# Nanobody variants against a NIPSNAP domain

The target is a NIPSNAP domain-containing protein from Gammaproteobacteria. The nanobody's site on it spans helices, neighbouring strands and the loops between them.

Target sequence: MATYHLRRYFLASDDATIAYLDIWHAHVASLAALNIATEGFFTVAERPREIVALLRFAEGANPEQAICDYMASPGFTQDMVGFDMTQIKHVEVQTLSPSVGSPLT

Starting nanobody: QVQLVESGGGVVQPGRSLRLSCAASGFTGPVVLMGWYRQAPGKQRELVARISVNSGLTNYADSVKGRFTISRDNSKNTMYLQMNSLKPEDTAVYYCAAWELLRSAGFDTYWGQGTQVTVSS

Folding the sequences together gives this model.
């Protein structure tokens, strides 16, 4: 069974949120290069400075180590060129396991 | 407590060099990225340079490429910014920043208080 992250990115400004949402198109590919699938990335209607991403990790992966490796990777480094990462105030994560019968496994 | 303390700022003439230092302490998890940002009066804060702690990969703003070098000394937990060929447009408060990876694989962002760099004749 794969492990999932529900990741919440809290941005400091509207402009930073728009910019980072656009960067998420590039993140899909850069994450995939490290065997991390993006099931979706989302805006939150009630919280306009929040971006939500649902990631799937390969079976047997350690998600903490996988994210550490990703943030050190050339893909992540290139994705974040010109972006002020201090505009990401905090990233909150919930680790999810698929339930029996869930469409995501 | 996490602390980031910048030093090495000052007033210099155009064409001269400065080296900034950022001493980092108090982290409980791994620091995965460190960087230098600057803010000139009336302008938005901008990235100057960023370094990945584990891989050493770097990003630089176009305006500083070839003149500034970011580096890190793991044994002293200190990051540096070597600033060569300084120009008046480099005048700003320079901040160090660090990103700590949390056990959940989220991260927190930390700032220093800043150090002033003034390039003037």
């Amino acid at each position: 069974m794969a492990t999932y992250h529900l990741r919440r990115y809290f941005l400091a400004s509207d402009d930073a949120t728009i910019a980072y949402l656009d960067i998420w198109h590039a993140h899909v590919a850069s994450l995939a290069a490290l065997n991390i699938a993006t099931e979706g990335f989302f805006t939150v209607a009630e919280r306009p400075r929040e971006i939500v991403a649902l990631l799937r990790f390969a079976e047997g992966a350690n998600p903490e180590q996988a994210i550490c490796d990703y943030m050190a990777s050339p893909g992540f480094t290139q994705d974040m060129v010109g972006f002020d990462m201090t505009q990401i105030k905090h990233v909150e994560v919930q680790t999810l396991s698929p339930s029996v019968g869930s469409p995501l496994t | 407590q996490v602390q980031l303390v910048e030093s090495g700022g000052g007033v210099v003439q155009p064409g001269r060099s400065l080296r900034l230092s950022c001493a980092a302490s108090g982290f409980t998890g791994p620091v995965v990225l460190m960087g230098w940002y600057r803010q000139a009066p009336g302008k938005q804060r901008e990235l100057v340079a960023r370094i990945s702690v584990n891989s050493g990969l770097t990003n630089y703003a176009d305006s500083v490429k070839g003149r500034f070098t970011i580096s890190r000394d793991n044994s002293k937990n200190t990051m540096y910014l070597q600033m060569n060929s300084l120009k008046p447009e480099d005048t700003a408060v320079y901040y160090c920043a660090a990103w700590e990876l949390l056990r959940s694989a989220g991260f927190d962002t930390y700032w220093g208080q800043g150090t002033q760099v003034t390039v003037s004749s």

All structures here are computed rather than measured, as is each verdict on whether binding rises, falls or holds. Residues are numbered sequentially along each chain, not by an antibody scheme. Each trial mutates the best binder so far, called the incumbent, and is compared with it.

## CDR1 and CDR2 beside the target's helix

Trial 1. Is the G29R variant worth pursuing for binding?

Prediction: Yes, it should bind better. G29 in CDR1 has no lasting contact with the target, whereas arginine reaches target E64 and forms a salt bridge, the likely source of the gain. Binder F107 also gains packing on target M85, and binder T109 a backbone hydrogen bond with target K89. G29R is carried forward.

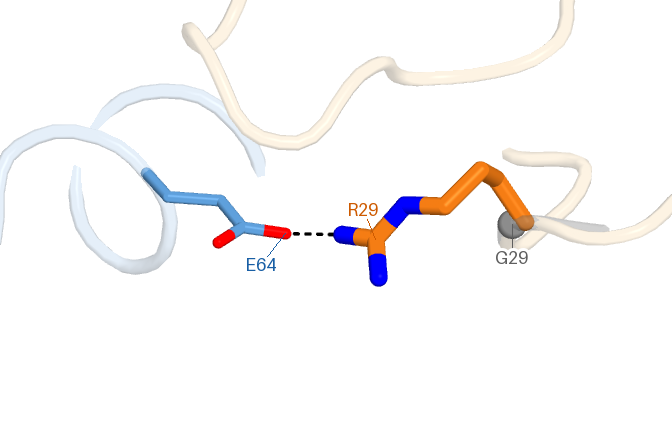
G29R beside target E64, with the old residue in gray, the new side chain in orange and the target in blue. These views use one predicted model apiece and draw its polar contacts as dashes; the description keeps to bonds found in a majority of the models.

Trial 2. Does S52A reduce the binder's affinity for the target?

Prediction: No, modelled affinity increases. S52 in CDR2 only grazes target M71 and A72, while alanine settles against A72. Dropping the hydroxyl probably suits these nonpolar neighbours. S52A joins the incumbent.

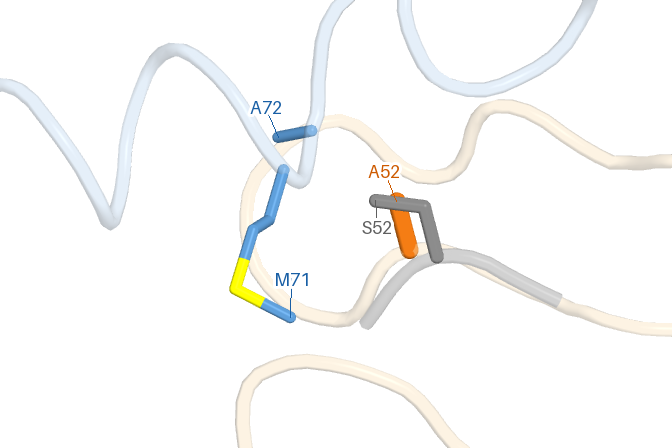
S52A with target M71 and A72.

## CDR3 and the neighbouring loops

Trial 3. In which direction does A52S+A105N push binding?

Prediction: Sharply downward in the model. In the incumbent, A52 rests on target A72, while A105 in CDR3 packs against target E64 and I67 and hydrogen-bonds through its backbone to target R7. The variant cannot be placed reliably. It reverses a favorable mutation and may also crowd position 105, but the asparagine's share is not isolated.

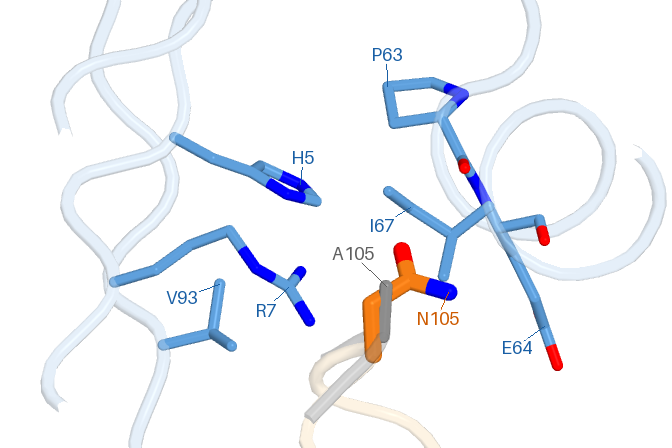
A105N among target R7, E64 and I67.

Trial 4. Is A105Q worth pursuing for binding?

Prediction: No, it is expected to bind far worse. No dependable complex emerges, so glutamine's contacts are unknown. Alanine's methyl group sits against target E64 and I67, where a longer, polar side chain may not fit.

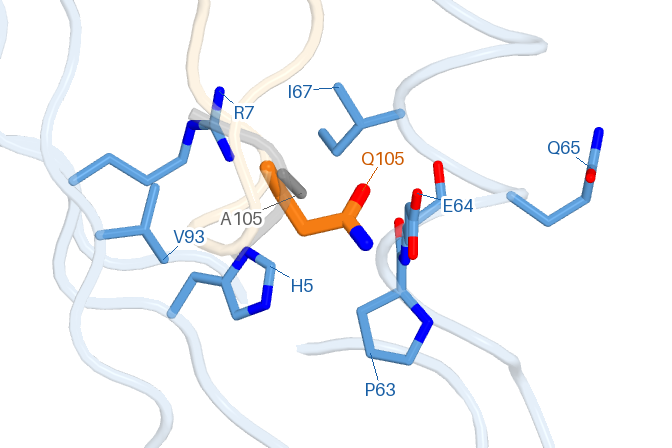
A105Q laid onto the incumbent's pose, near target R7, E64 and I67.

Trial 5. Does L101Y reduce affinity?

Prediction: Yes, computed affinity falls steeply. L101 in CDR3 lies against target C68, and the variant's binding position is uncertain. A rigid aromatic ring may be too bulky for the space leucine fills beside this helix.

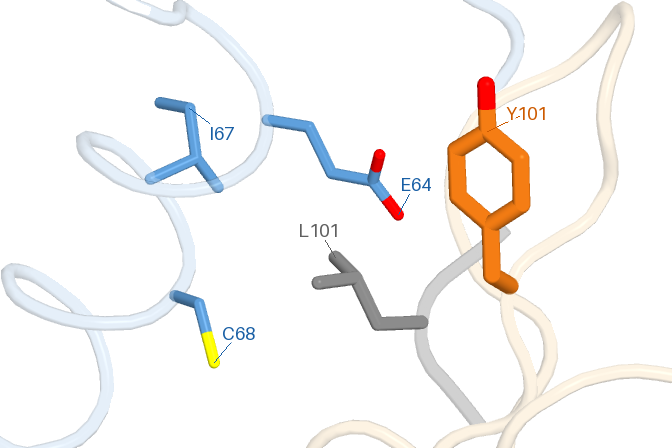
L101Y with target E64, I67 and C68.

Trial 6. In which direction does N54V+S104Y push binding?

Prediction: Modelled binding drops a long way. Binder N54 only brushes target C68, and binder S104 does the same with target H5 and V93. The variant has no trustworthy placement. Either the branched valine or the large tyrosine could disturb its loop, and this trial cannot separate them.

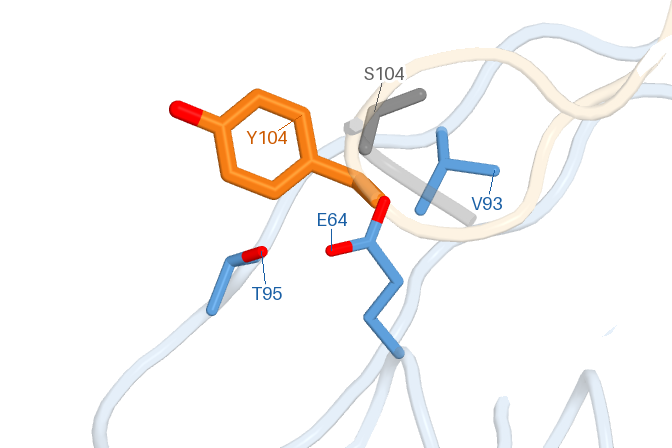
S104Y with target E64, V93 and T95.

Trial 7. Is the L102Y variant worth pursuing?

Prediction: No, it should bind much more weakly. L102 in CDR3 makes only glancing contact with target E64 and V91, and the tyrosine variant yields no reliable complex. Such light contacts do not explain so large a loss.

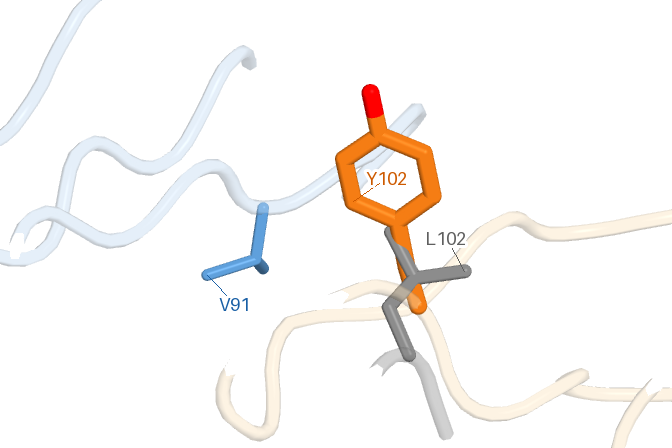
L102Y beside target V91.

## The hydrophobic patch and its rim

Trial 8. Does F107K reduce affinity for the target?

Prediction: Yes, a large decrease is expected. F107 in CDR3 nestles among target M71, M85, I88 and V91, and its backbone hydrogen-bonds with that of V91. With lysine, the model finds no convincing arrangement. The likely cost is trading a broad nonpolar ring for a charge that is hard to bury.

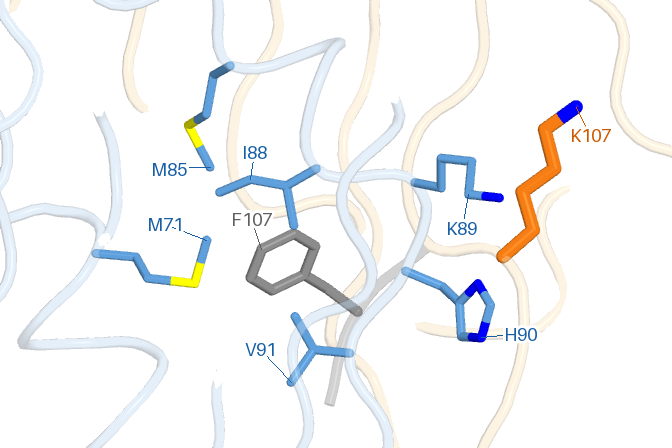
F107K laid onto the incumbent's pose, with target M71, M85, I88 and V91.

Trial 9. Which way does V32Y move binding?

Prediction: Far downward, as computed. V32 in CDR1 packs against target M71, and the variant's placement is unresolved. Tyrosine plausibly needs more room than the compact valine leaves.

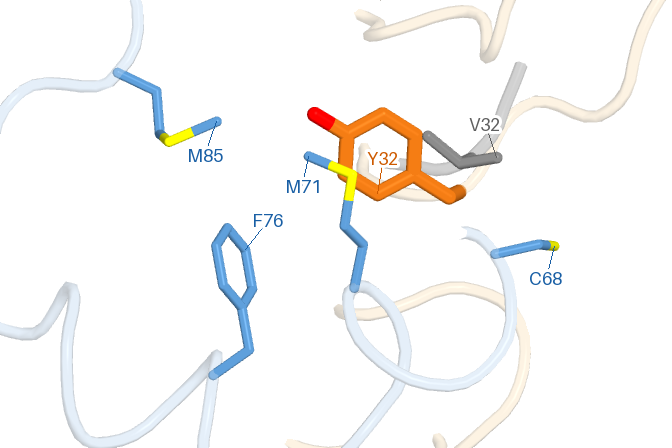
V32Y with target C68, M71, F76 and M85.

Trial 10. Is A105G worth pursuing for binding?

Prediction: No, its modelled binding is far worse. Glycine keeps the backbone hydrogen bond to target R7 but loses alanine's packing on target E64 and I67, and it may loosen the loop too. Taken with A105Q, this suggests a space that suits a methyl group and little more.

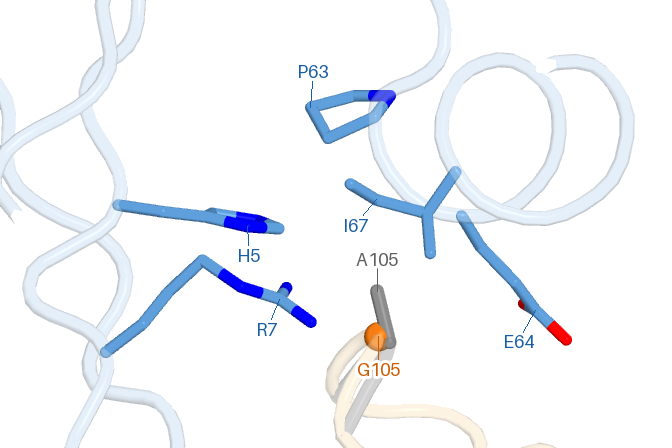
A105G with target R7, E64 and I67.

Trial 11. Does L33F lower affinity?

Prediction: Yes, predicted affinity decreases greatly. L33 in CDR1 touches target M71, F76 and M85, while the phenylalanine variant cannot be positioned with confidence. Both side chains are hydrophobic, so size or shape is the likelier problem.

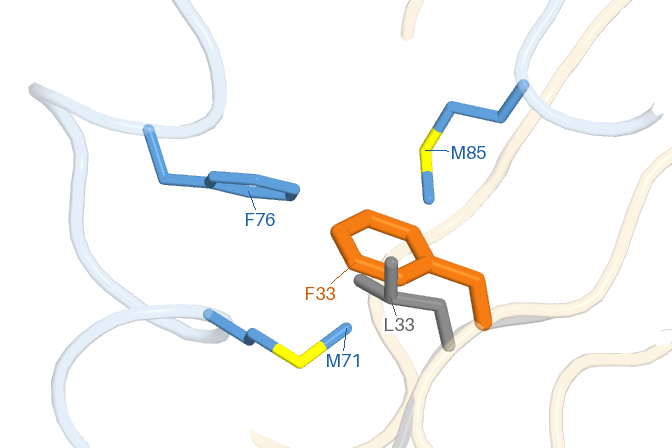
L33F among target M71, F76 and M85.

Trial 12. In which direction does F107R push binding?

Prediction: Steeply downward in the model. Phenylalanine packs on target M71, M85, I88 and V91, whereas arginine gives no credible complex. As with lysine, a positive charge seems ill suited to these nonpolar surroundings.

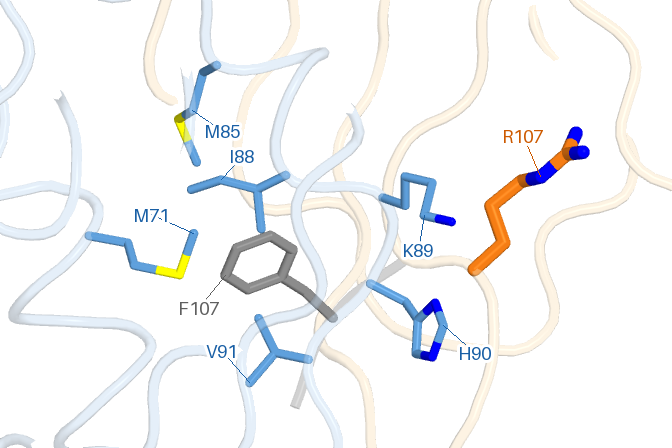
F107R laid onto the incumbent's pose, with target M71, M85, I88 and V91.

Trial 13. Is the F107W variant worth pursuing?

Prediction: Yes, it is expected to bind better. Tryptophan keeps the packing on target M71, M85, I88 and V91 and also reaches target Y9, though the backbone hydrogen bond with V91 drops out. The larger ring probably fills the patch more fully.

Other contacts shift as well. Binder Y37 gains a hydrogen bond to target D84, and binder R50 gains one to the backbone of target F83. Binder R45 loses its salt bridge with target D84, while binder A52 and T109 stop packing on target A72 and T86, respectively. F107W is carried forward.

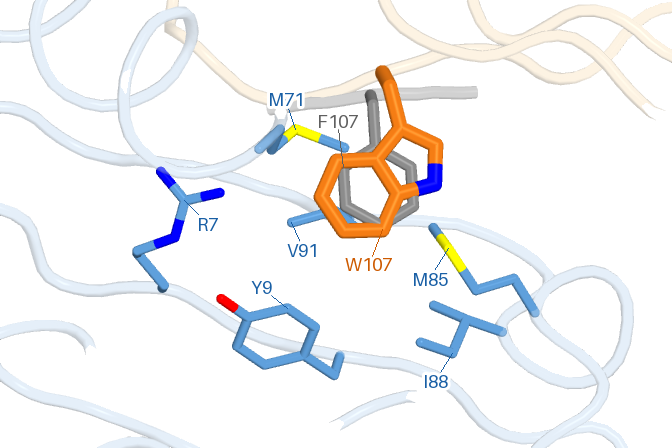
F107W with target Y9, M71, M85, I88 and V91.

Trial 14. With W107 now in the binder, does A105G reduce affinity?

Prediction: Yes, computed affinity decreases. The backbone hydrogen bond to target R7 again survives, but packing on target I67 disappears. A new contact between binder V32 and target C68 apparently does not compensate, so alanine stays.

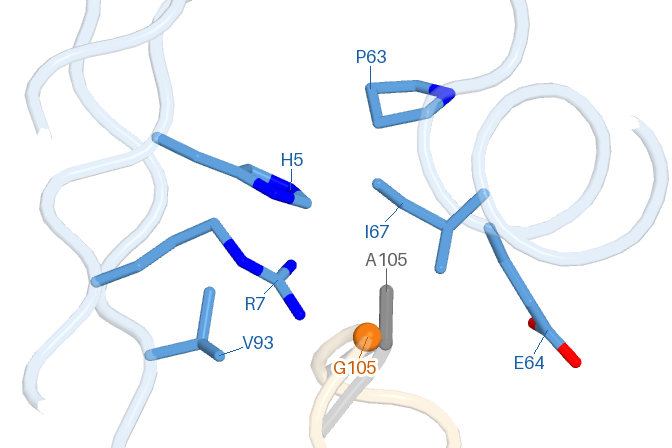
A105G near target R7, I67 and V93.

## The flanking contacts

Trial 15. In which direction does N54G+T109H push binding?

Prediction: Upward, according to the model. Binder T109 has no stable contact in the incumbent, whereas histidine packs against target T86 and K89. Binder N54 skims target C68 and A72, and glycine skims only A72. Binder W107 also gains the backbone hydrogen bond with target V91. Histidine's added surface could help, as could glycine's backbone freedom, but neither is tested alone. Both mutations enter the incumbent.

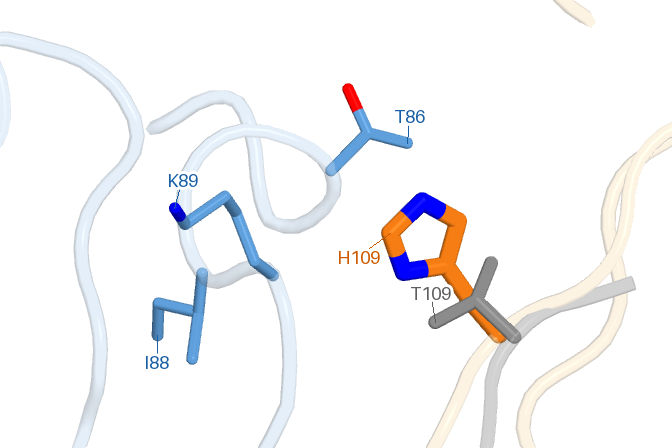
T109H with target T86, I88 and K89.

Trial 16. Is S55M worth pursuing for binding?

Prediction: No, it should bind worse. S55 in CDR2 rests on target A72 and hydrogen-bonds to its backbone. Methionine lacks the hydroxyl and finds no lasting contact, which may explain the decline. Binder L33 also loses its packing on target M71 and F76.

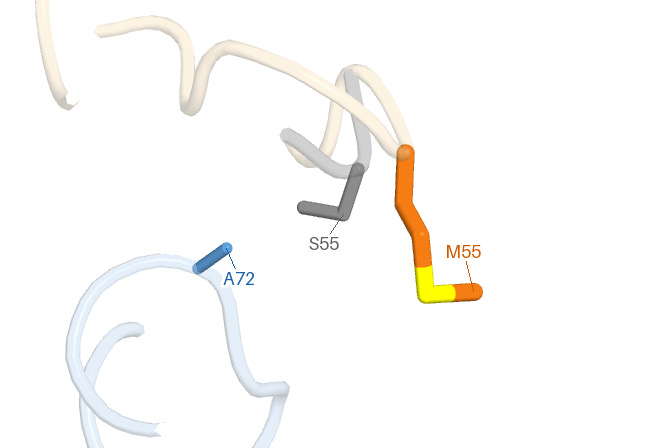
S55M beside target A72.

## Around target M71 and M85

Trial 17. Does L33V reduce the binder's affinity?

Prediction: No, modelled affinity seems about steady. Leucine contacts target M71, F76 and M85, while the shorter valine reaches only M85. This position appears to tolerate shrinking far better than the enlargement of L33F. With no clear gain, the incumbent keeps leucine.

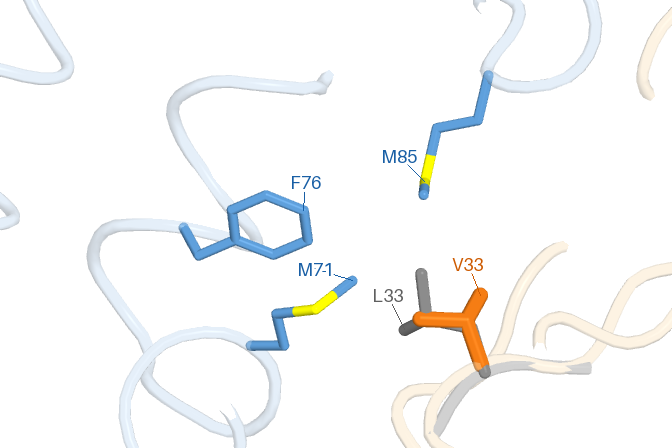
L33V with target M71, F76 and M85.

Trial 18. Which way does W107K push binding?

Prediction: Computed binding falls sharply. Tryptophan packs against target M71, M85, I88 and V91 and shares a backbone hydrogen bond with V91. The lysine variant has no dependable bound structure, again suggesting that a flexible, charged chain cannot replace a ring here.

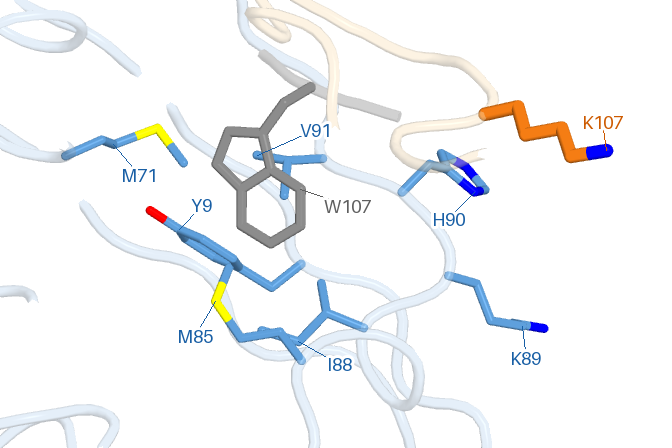
W107K laid onto the incumbent's pose, with target M71, M85, I88 and V91.

## The whole interface

The best design of the series carries G29R+S52A+N54G+F107W+T109H and is predicted to bind far better than the starting nanobody, with a confidently modelled interface.

Final sequence: QVQLVESGGGVVQPGRSLRLSCAASGFTRPVVLMGWYRQAPGKQRELVARIAVGSGLTNYADSVKGRFTISRDNSKNTMYLQMNSLKPEDTAVYYCAAWELLRSAGWDHYWGQGTQVTVSS

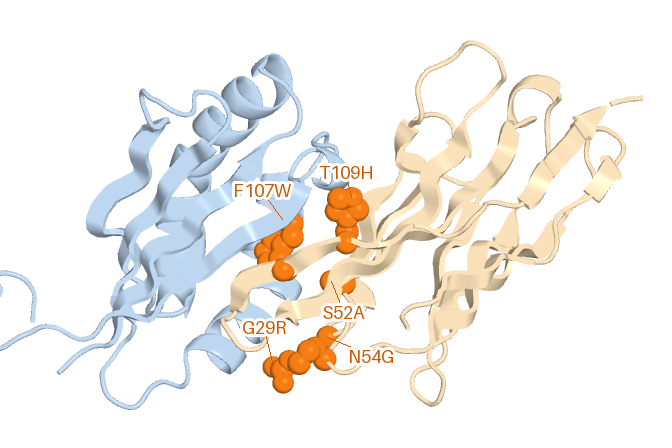
The final complex, with the target in pale blue, the binder in pale orange and the side chains that differ from the start as orange spheres.

The predictions favor a large aromatic side chain at binder position 107, tryptophan over phenylalanine, against target M71, M85, I88 and V91. Around it they prefer aliphatic binder residues: valine at 32, leucine or valine at 33, leucine at 101 and alanine at 105. They also favor arginine at 29 opposite target E64, alanine at 52, serine at 55 for the backbone of target A72, and G54 with H109 as a pair in the binder. Binder Y37, R50, L57, W99 and W111 complete the modelled interface, though no trial tests alternatives to them.

The same predictions argue against a positive charge at binder position 107, aromatic bulk at 32, 33, 101 or 102, methionine at 55, and either lengthening or removing the small side chain at 105.